Interviewer: A proline near the start of a helix sits at the heart of this site on the acyl-CoA thioester hydrolase YbgC, from Pseudomonadota.

The target sequence is: MNSSNKPSIFEHPIRIYWEDTDAGGIVFYANYLKFFERARTEWLRALGFGQQVLRDESGGMFVVSETAVKYHSPARLDDTLIVTAELQHGGKASLTIAQRAYLRAEGQTDRLLAEGTIRLGWVDSHTLKPGRIPAPVLEALK

The starting nanobody is: QVQLVESGGGLVQAGGSLRLSCAASGSTISSYVVGWYRQAPGKQRELVAAISSEGGTLYADSVKGRFTLSRDNAKNTVYLQMNSLKPEDTAVYYCNVLENLEYWGQGTQVTVSS

Backbone model:
Amino acid sequence: MNSSNKPSIFEHPIRIYWEDTDAGGIVFYANYLKFFERARTEWLRALGFGQQVLRDESGGMFVVSETAVKYHSPARLDDTLIVTAELQHGGKASLTIAQRAYLRAEGQTDRLLAEGTIRLGWVDSHTLKPGRIPAPVLEALK
Amino acid sequence: QVQLVESGGGLVQAGGSLRLSCAASGSTISSYVVGWYRQAPGKQRELVAAISSEGGTLYADSVKGRFTLSRDNAKNTVYLQMNSLKPEDTAVYYCNVLENLEYWGQGTQVTVSS
């Protein structure tokens, strides 16, 4: 039996580099969408369903249909962010992922920088026609 | 920690069939997604098929229509029925639960001769 103490919320660390910031040294707000996408990709990879594996082996892929993000505090060059992903709602044809970005600093409680919801659907990677999320993939995310 | 043992491999001629078994011990696997993987010499291990706790399946395009994955929770075992085998299916086959992909068993060798 796998350990029952595995966290239910996936976390992925991201170091902020110069390319992520604007001239004032603050992360450009749109880059949080890239950080969220990276976290979702790494979540699937850890579960054995990385984006390349799904496309190459099953012929399908997730596509984002809706994104909503609220921004609370800025991040700066060299910050370490912890980007989370958790399943909020999962159906046969779509799912909604709750994602947050926290600032992690040694000796401090993580501070929320941004939070959002991402709605995804499933498509055939060649035809782009919508379809059902494969059951093993949906179950792995739960 | 679930312990999984693969069996049922062997040498078979092209067009033939084999049934692989993935027997679990230590804990039940009824609530887990179970996958079959294969690794040919010099290649990366690849997912062949996966089965959800409720029996839904996912197959790699290269095996759709030829392989069938099933589970028998009473026997704590997952089966991969492989029909219409091709030389390209030659590999060591492994099973695992998706939450435990850091640990792999010995696998079972499948060799398909032309």

With each chain numbered sequentially, not by an antibody scheme, how do they meet?

Designer: That proline, target Pro136, lies against binder Val33 in CDR1 and Ala50, Ser52 and Leu58 in CDR2. Binder Ser53 hydrogen-bonds to target Glu139, and binder Leu47, Leu58 and Leu98 gather around target Phe49. Every structure here, and every gain, loss or lack of change, is computed rather than measured.

Interviewer: Each round mutates the best binder so far, the baseline. What comes of valine in place of Ser27 and lysine in place of Ser53?

Designer: It ranks far worse, with no reliable binding pose. Ser27 only grazes target Met1, so losing Ser53's hydroxyl bond to target Glu139 is the likelier cause, despite lysine's complementary charge.

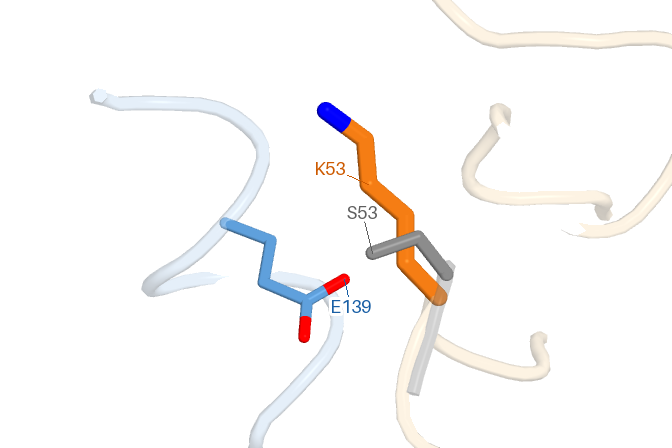
Lysine in place of Ser53 near target Glu139, with the old side chain gray, the new one orange and the target blue. Each close-up shows one of several predicted models, with close polar atoms joined by dashes; the text follows the consensus of the predictions, so the two can differ.

Interviewer: And glutamate in place of Gly26, with aspartate in place of Glu54?

Designer: Predicted binding is improved, and both enter the baseline. Position 26 in CDR1 stays off the target, while the shorter acid in CDR2 still brushes target Glu139 and now Ala135 too. Such faint contacts don't explain the gain.

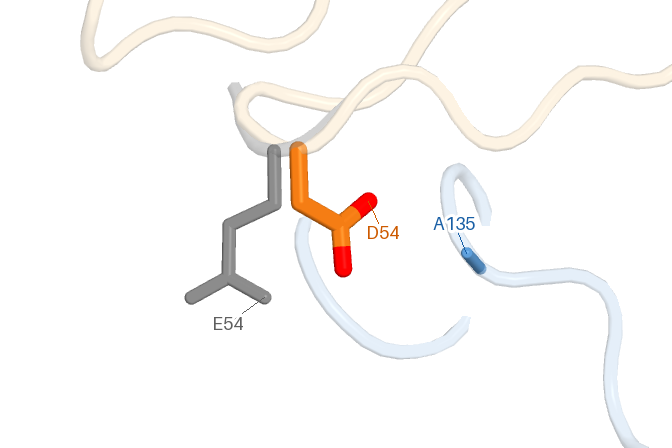
Aspartate in place of Glu54, beside target Ala135.

Interviewer: Within CDR2, what about threonine in place of Ala50, leucine in place of Ser52, threonine in place of Gly56 and valine in place of Leu58?

Designer: That scores far below the baseline and finds no convincing placement. All four original residues lie by target Pro136. Enlarging the small ones may crowd it, while shortening Leu58 may sacrifice contact with target Phe49.

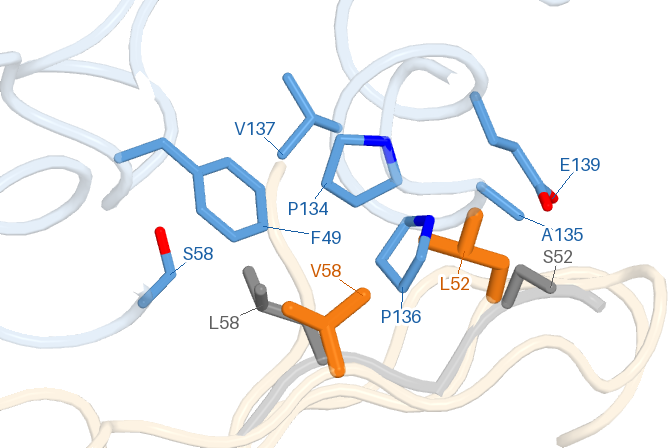
Valine in place of Leu58 and leucine in place of Ser52, overlaid on the baseline pose near target Phe49 and Pro136.

Interviewer: Suppose we have tyrosine in place of Ile51, tryptophan in place of Asp54, glutamate in place of Leu58 and phenylalanine in place of Leu98?

Designer: It is predicted to bind far worse, with no dependable pose. Both leucines cover target Phe49, and a charge at 58 would plausibly suit that oily patch poorly. The three new aromatic rings could also be responsible.

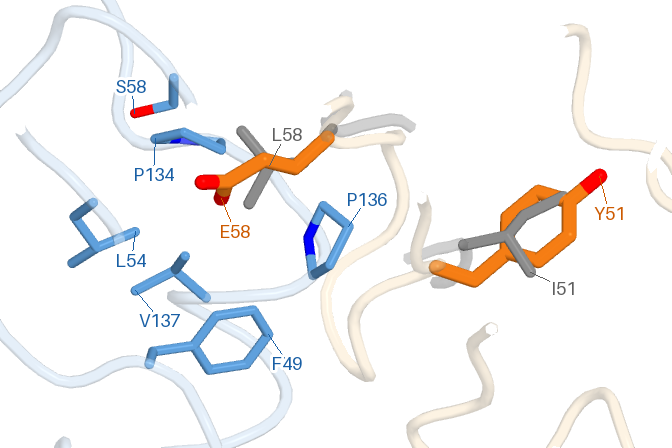
Glutamate in place of Leu58 and tyrosine in place of Ile51, overlaid on the baseline pose near target Phe49 and Pro136.

Interviewer: How does leucine in place of Ser31 fare with tryptophan in place of Leu101?

Designer: Predicted binding is sharply reduced, and the docking becomes uncertain. Ser31 skims target Glu139, while Leu101 in CDR3 rests on target Leu47. Either replacement might be too bulky.

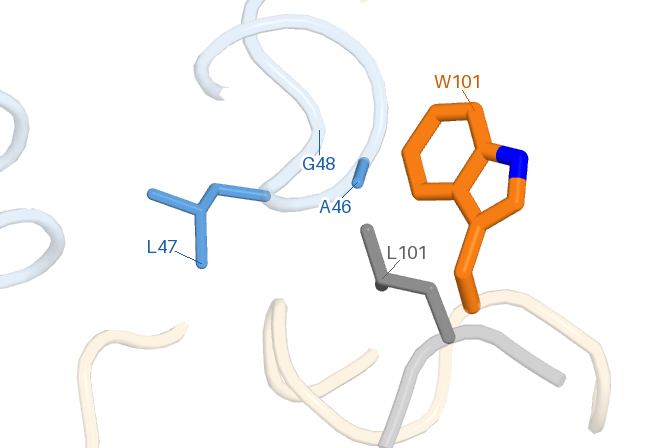
Tryptophan in place of Leu101, by target Ala46, Leu47 and Gly48.

Interviewer: Next, glycine in place of Glu26, glutamate in place of Asp54, isoleucine in place of Gly55 and histidine in place of Asn100?

Designer: The variant ranks far worse and has no settled pose. Of the replaced residues, only Asp54 even brushes the target. This round undoes the earlier gain, and losing Gly55 may also strain the CDR2 turn.

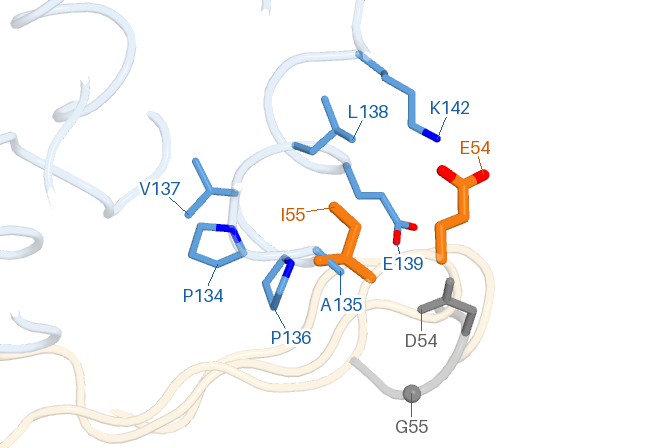
Glutamate in place of Asp54 and isoleucine in place of Gly55, overlaid on the baseline pose near target Ala135 and Glu139.

Interviewer: What about phenylalanine in place of Ser53 and alanine in place of Gly56?

Designer: They score far below the baseline, without a trustworthy complex. Phenylalanine has no hydroxyl for target Glu139, and alanine adds a methyl where glycine skirts target Ala135 and Pro136. Either could matter.

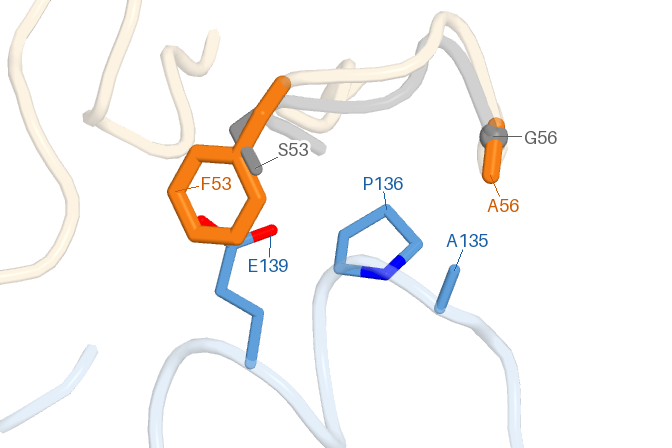
Phenylalanine in place of Ser53 and alanine in place of Gly56, overlaid on the baseline pose near target Ala135, Pro136 and Glu139.

Interviewer: And histidine in place of Ser52, alone?

Designer: Predicted binding is greatly reduced, with no credible pose left. Serine fits against target Ala135 and Pro136, and I infer that there is too little room for a ring.

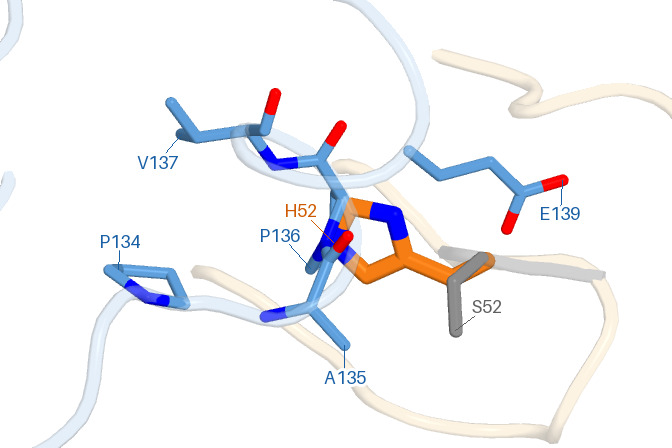
Histidine in place of Ser52, overlaid on the baseline pose near target Ala135 and Pro136.

Interviewer: Take leucine in place of Tyr32, methionine in place of Ser53, phenylalanine in place of Tyr59 and isoleucine in place of Leu101. What happens?

Designer: It ranks far worse and cannot be placed reliably. Both tyrosines are marginal contacts. The missing Ser53 hydroxyl is again a suspect, though isoleucine could also fit target Leu47 differently.

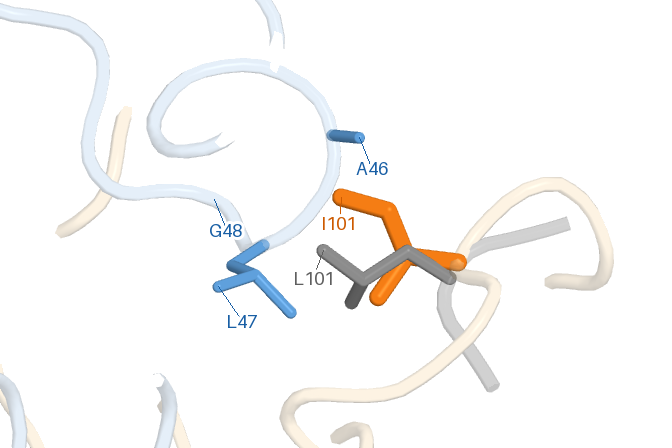
Isoleucine in place of Leu101, overlaid on the baseline pose near target Leu47.

Interviewer: In CDR3, what of glutamine in place of Glu99, serine in place of Asn100, proline in place of Leu101 and leucine in place of Glu102?

Designer: The modelled interface improves, and all four carry forward. Gln99 gains contact with target Ala140, and Leu102 lightly meets target Ala46 through Gly48. Ser100 makes no lasting contact, and Pro101 gives up target Leu47. Shedding two negative charges may suit this largely nonpolar surface, but this round credits no single mutation.

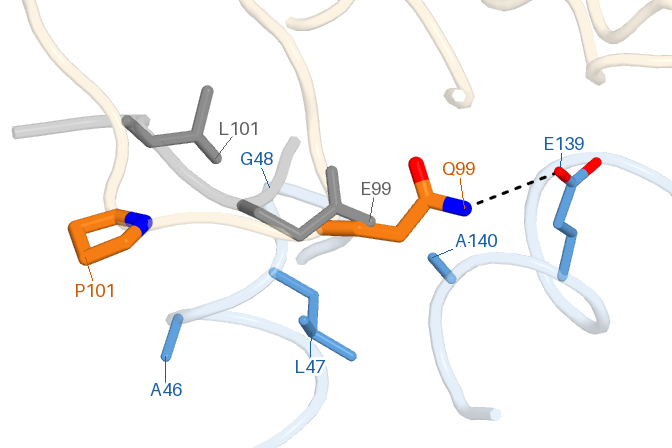
Glutamine in place of Glu99 and proline in place of Leu101, with target Leu47 and Ala140.

Interviewer: What does valine in place of Gly56 do?

Designer: It ranks worse. Valine sits more firmly on target Ala135, but binder Ala50 and Leu58 lose target Phe49, and Leu58 also loses target Pro134. The added bulk seems to shift CDR2 off its seat.

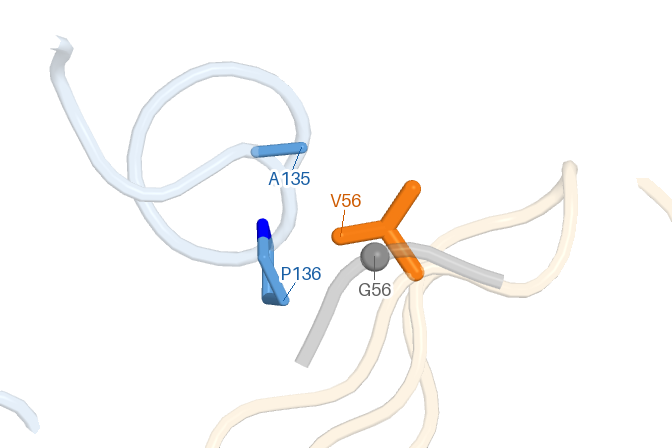
Valine in place of Gly56, beside target Ala135 and Pro136.

Interviewer: How about asparagine in place of Asp54, leucine in place of Thr57, histidine in place of Leu58 and isoleucine in place of Leu98?

Designer: That is predicted to bind far worse, with no clear pose. Asp54 and Thr57 hardly touch the target, so I suspect the changed polarity and shape where the leucines meet target Phe49.

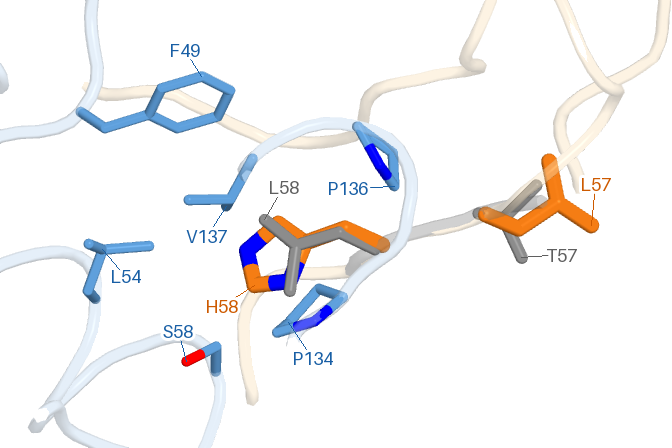
Histidine in place of Leu58 and leucine in place of Thr57, overlaid on the baseline pose near target Phe49 and Pro136.

Interviewer: And arginine in place of Ser52, histidine in place of Ser53, valine in place of Thr57 and alanine in place of Tyr59?

Designer: It scores far below the baseline, its placement unresolved. Positions 57 and 59 are peripheral. Enlarging both serines probably disturbs the close fit at target Pro136 and the bonding to Glu139.

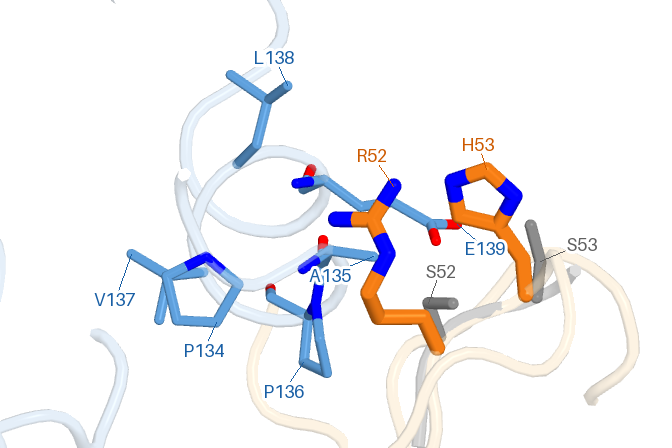
Arginine in place of Ser52 and histidine in place of Ser53, overlaid on the baseline pose near target Pro136 and Glu139.

Interviewer: Over in CDR1, methionine in place of Tyr32?

Designer: It ranks better and becomes the baseline. Either side chain only grazes target Glu139. Elsewhere, binder Ser100 gains target Ala46 while binder Ala50 loses target Phe49. The local contacts don't explain the benefit, which may be indirect.

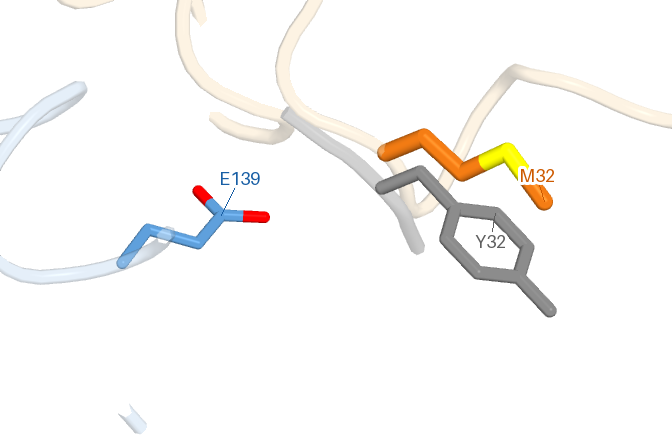
Methionine in place of Tyr32, near target Glu139.

Interviewer: What follows from leucine in place of Ala50 and phenylalanine in place of Thr57?

Designer: The modelled interface deteriorates severely. Both positions touch target Pro136 much as before, but binder Leu58 loses it. The baseline's hydrogen bonds from framework Tyr37 and Lys64 to the backbone of target Gly48 and Ser58 also vanish. Although binder Leu98 gains target Ala140, the extra bulk may tilt the whole nanobody.

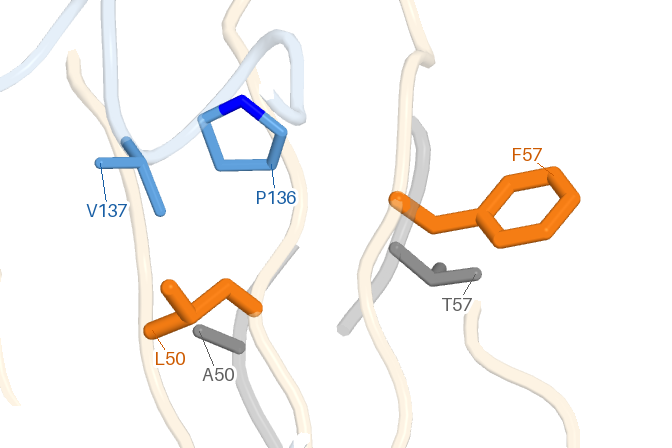
Leucine in place of Ala50 and phenylalanine in place of Thr57, by target Pro136 and Val137.

Interviewer: And isoleucine in place of Leu102?

Designer: Predicted binding is reduced. Both isomers just brush target Ala46, Leu47 and Gly48, so the contacts leave the difference unexplained.

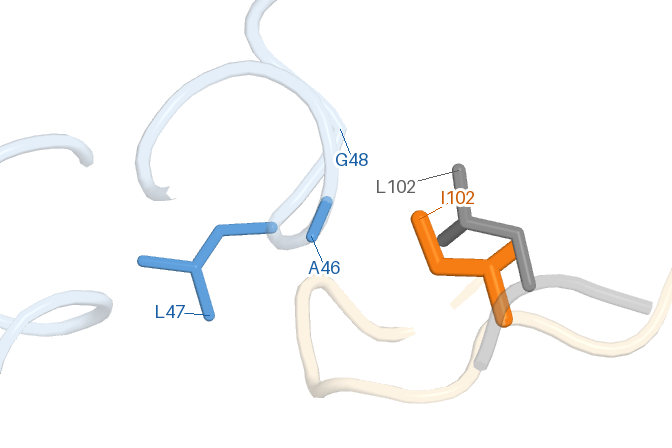
Isoleucine in place of Leu102, by target Ala46, Leu47 and Gly48.

Interviewer: What about phenylalanine in place of Ile29, alanine in place of Val33, lysine in place of Ser100 and glycine in place of Pro101?

Designer: Together they rank far worse. Ala33 gains a backbone hydrogen bond to target Glu139 but lacks valine's reach to Pro136 and Ala140. Lys100 trades target Ala46 for Phe10, Gly101 skims target Ala46, and position 29 stays clear. Binder Tyr37 and Lys64 lose their bonds, again suggesting a shifted fit.

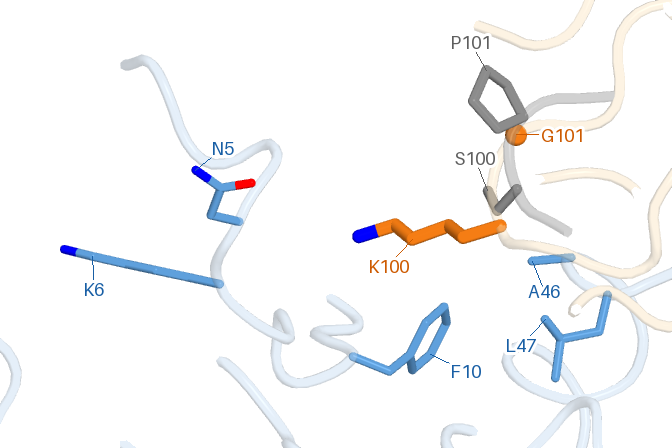
Lysine in place of Ser100 and glycine in place of Pro101, with target Phe10 and Ala46.

Interviewer: And asparagine in place of Ser100, by itself?

Designer: It scores far below the baseline. Restoring the starting residue removes the contact with target Ala46, along with binder Tyr37's bond to target Gly48. In this version of CDR3, the smaller serine seems to allow a closer approach.

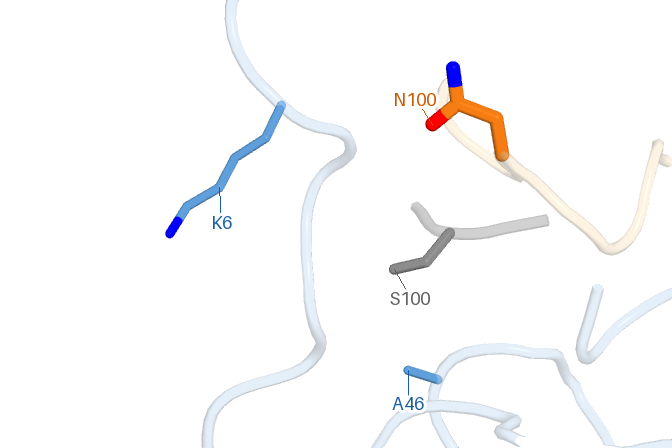
Asparagine in place of Ser100, with target Lys6 and Ala46.

Interviewer: Which design comes out best overall?

Designer: The one carrying Glu26, Met32, Asp54, Gln99, Ser100, Pro101 and Leu102. It ranks far better than the start, though its predicted interface is only moderately confident.

Its sequence is: QVQLVESGGGLVQAGGSLRLSCAASESTISSMVVGWYRQAPGKQRELVAAISSDGGTLYADSVKGRFTLSRDNAKNTVYLQMNSLKPEDTAVYYCNVLQSPLYWGQGTQVTVSS

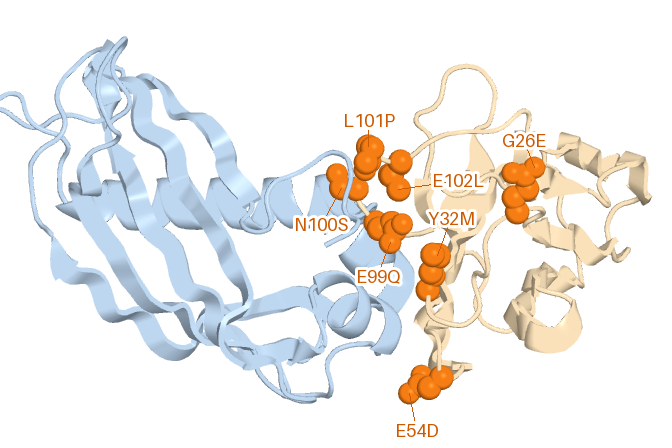
The whole final complex, with the target pale blue, the binder pale orange and side chains that differ from the start as orange spheres.

Interviewer: So what does this target want from a binder?

Designer: The predictions favor a close, mostly nonpolar fit. Binder Leu47, Leu58 and Leu98 cover target Phe49, while compact Val33, Ala50 and Ser52 accommodate target Pro136. Binder Ser53 supplies hydrogen bonding to target Glu139, and framework Tyr37 and Lys64 bond to the target's backbone. The case for Ser53 and the leucines rests on contacts and, at most, combined mutations.

The predictions also favor methionine at 32 and a less acidic CDR3, with serine at 100 and leucine over isoleucine at 102. They argue against bulk at 52, 56 and 100, probably also at 50 and 53, and against polar replacements for Leu58. A new contact at the rim is a poor trade when it costs the packing on target Phe49 or Pro136.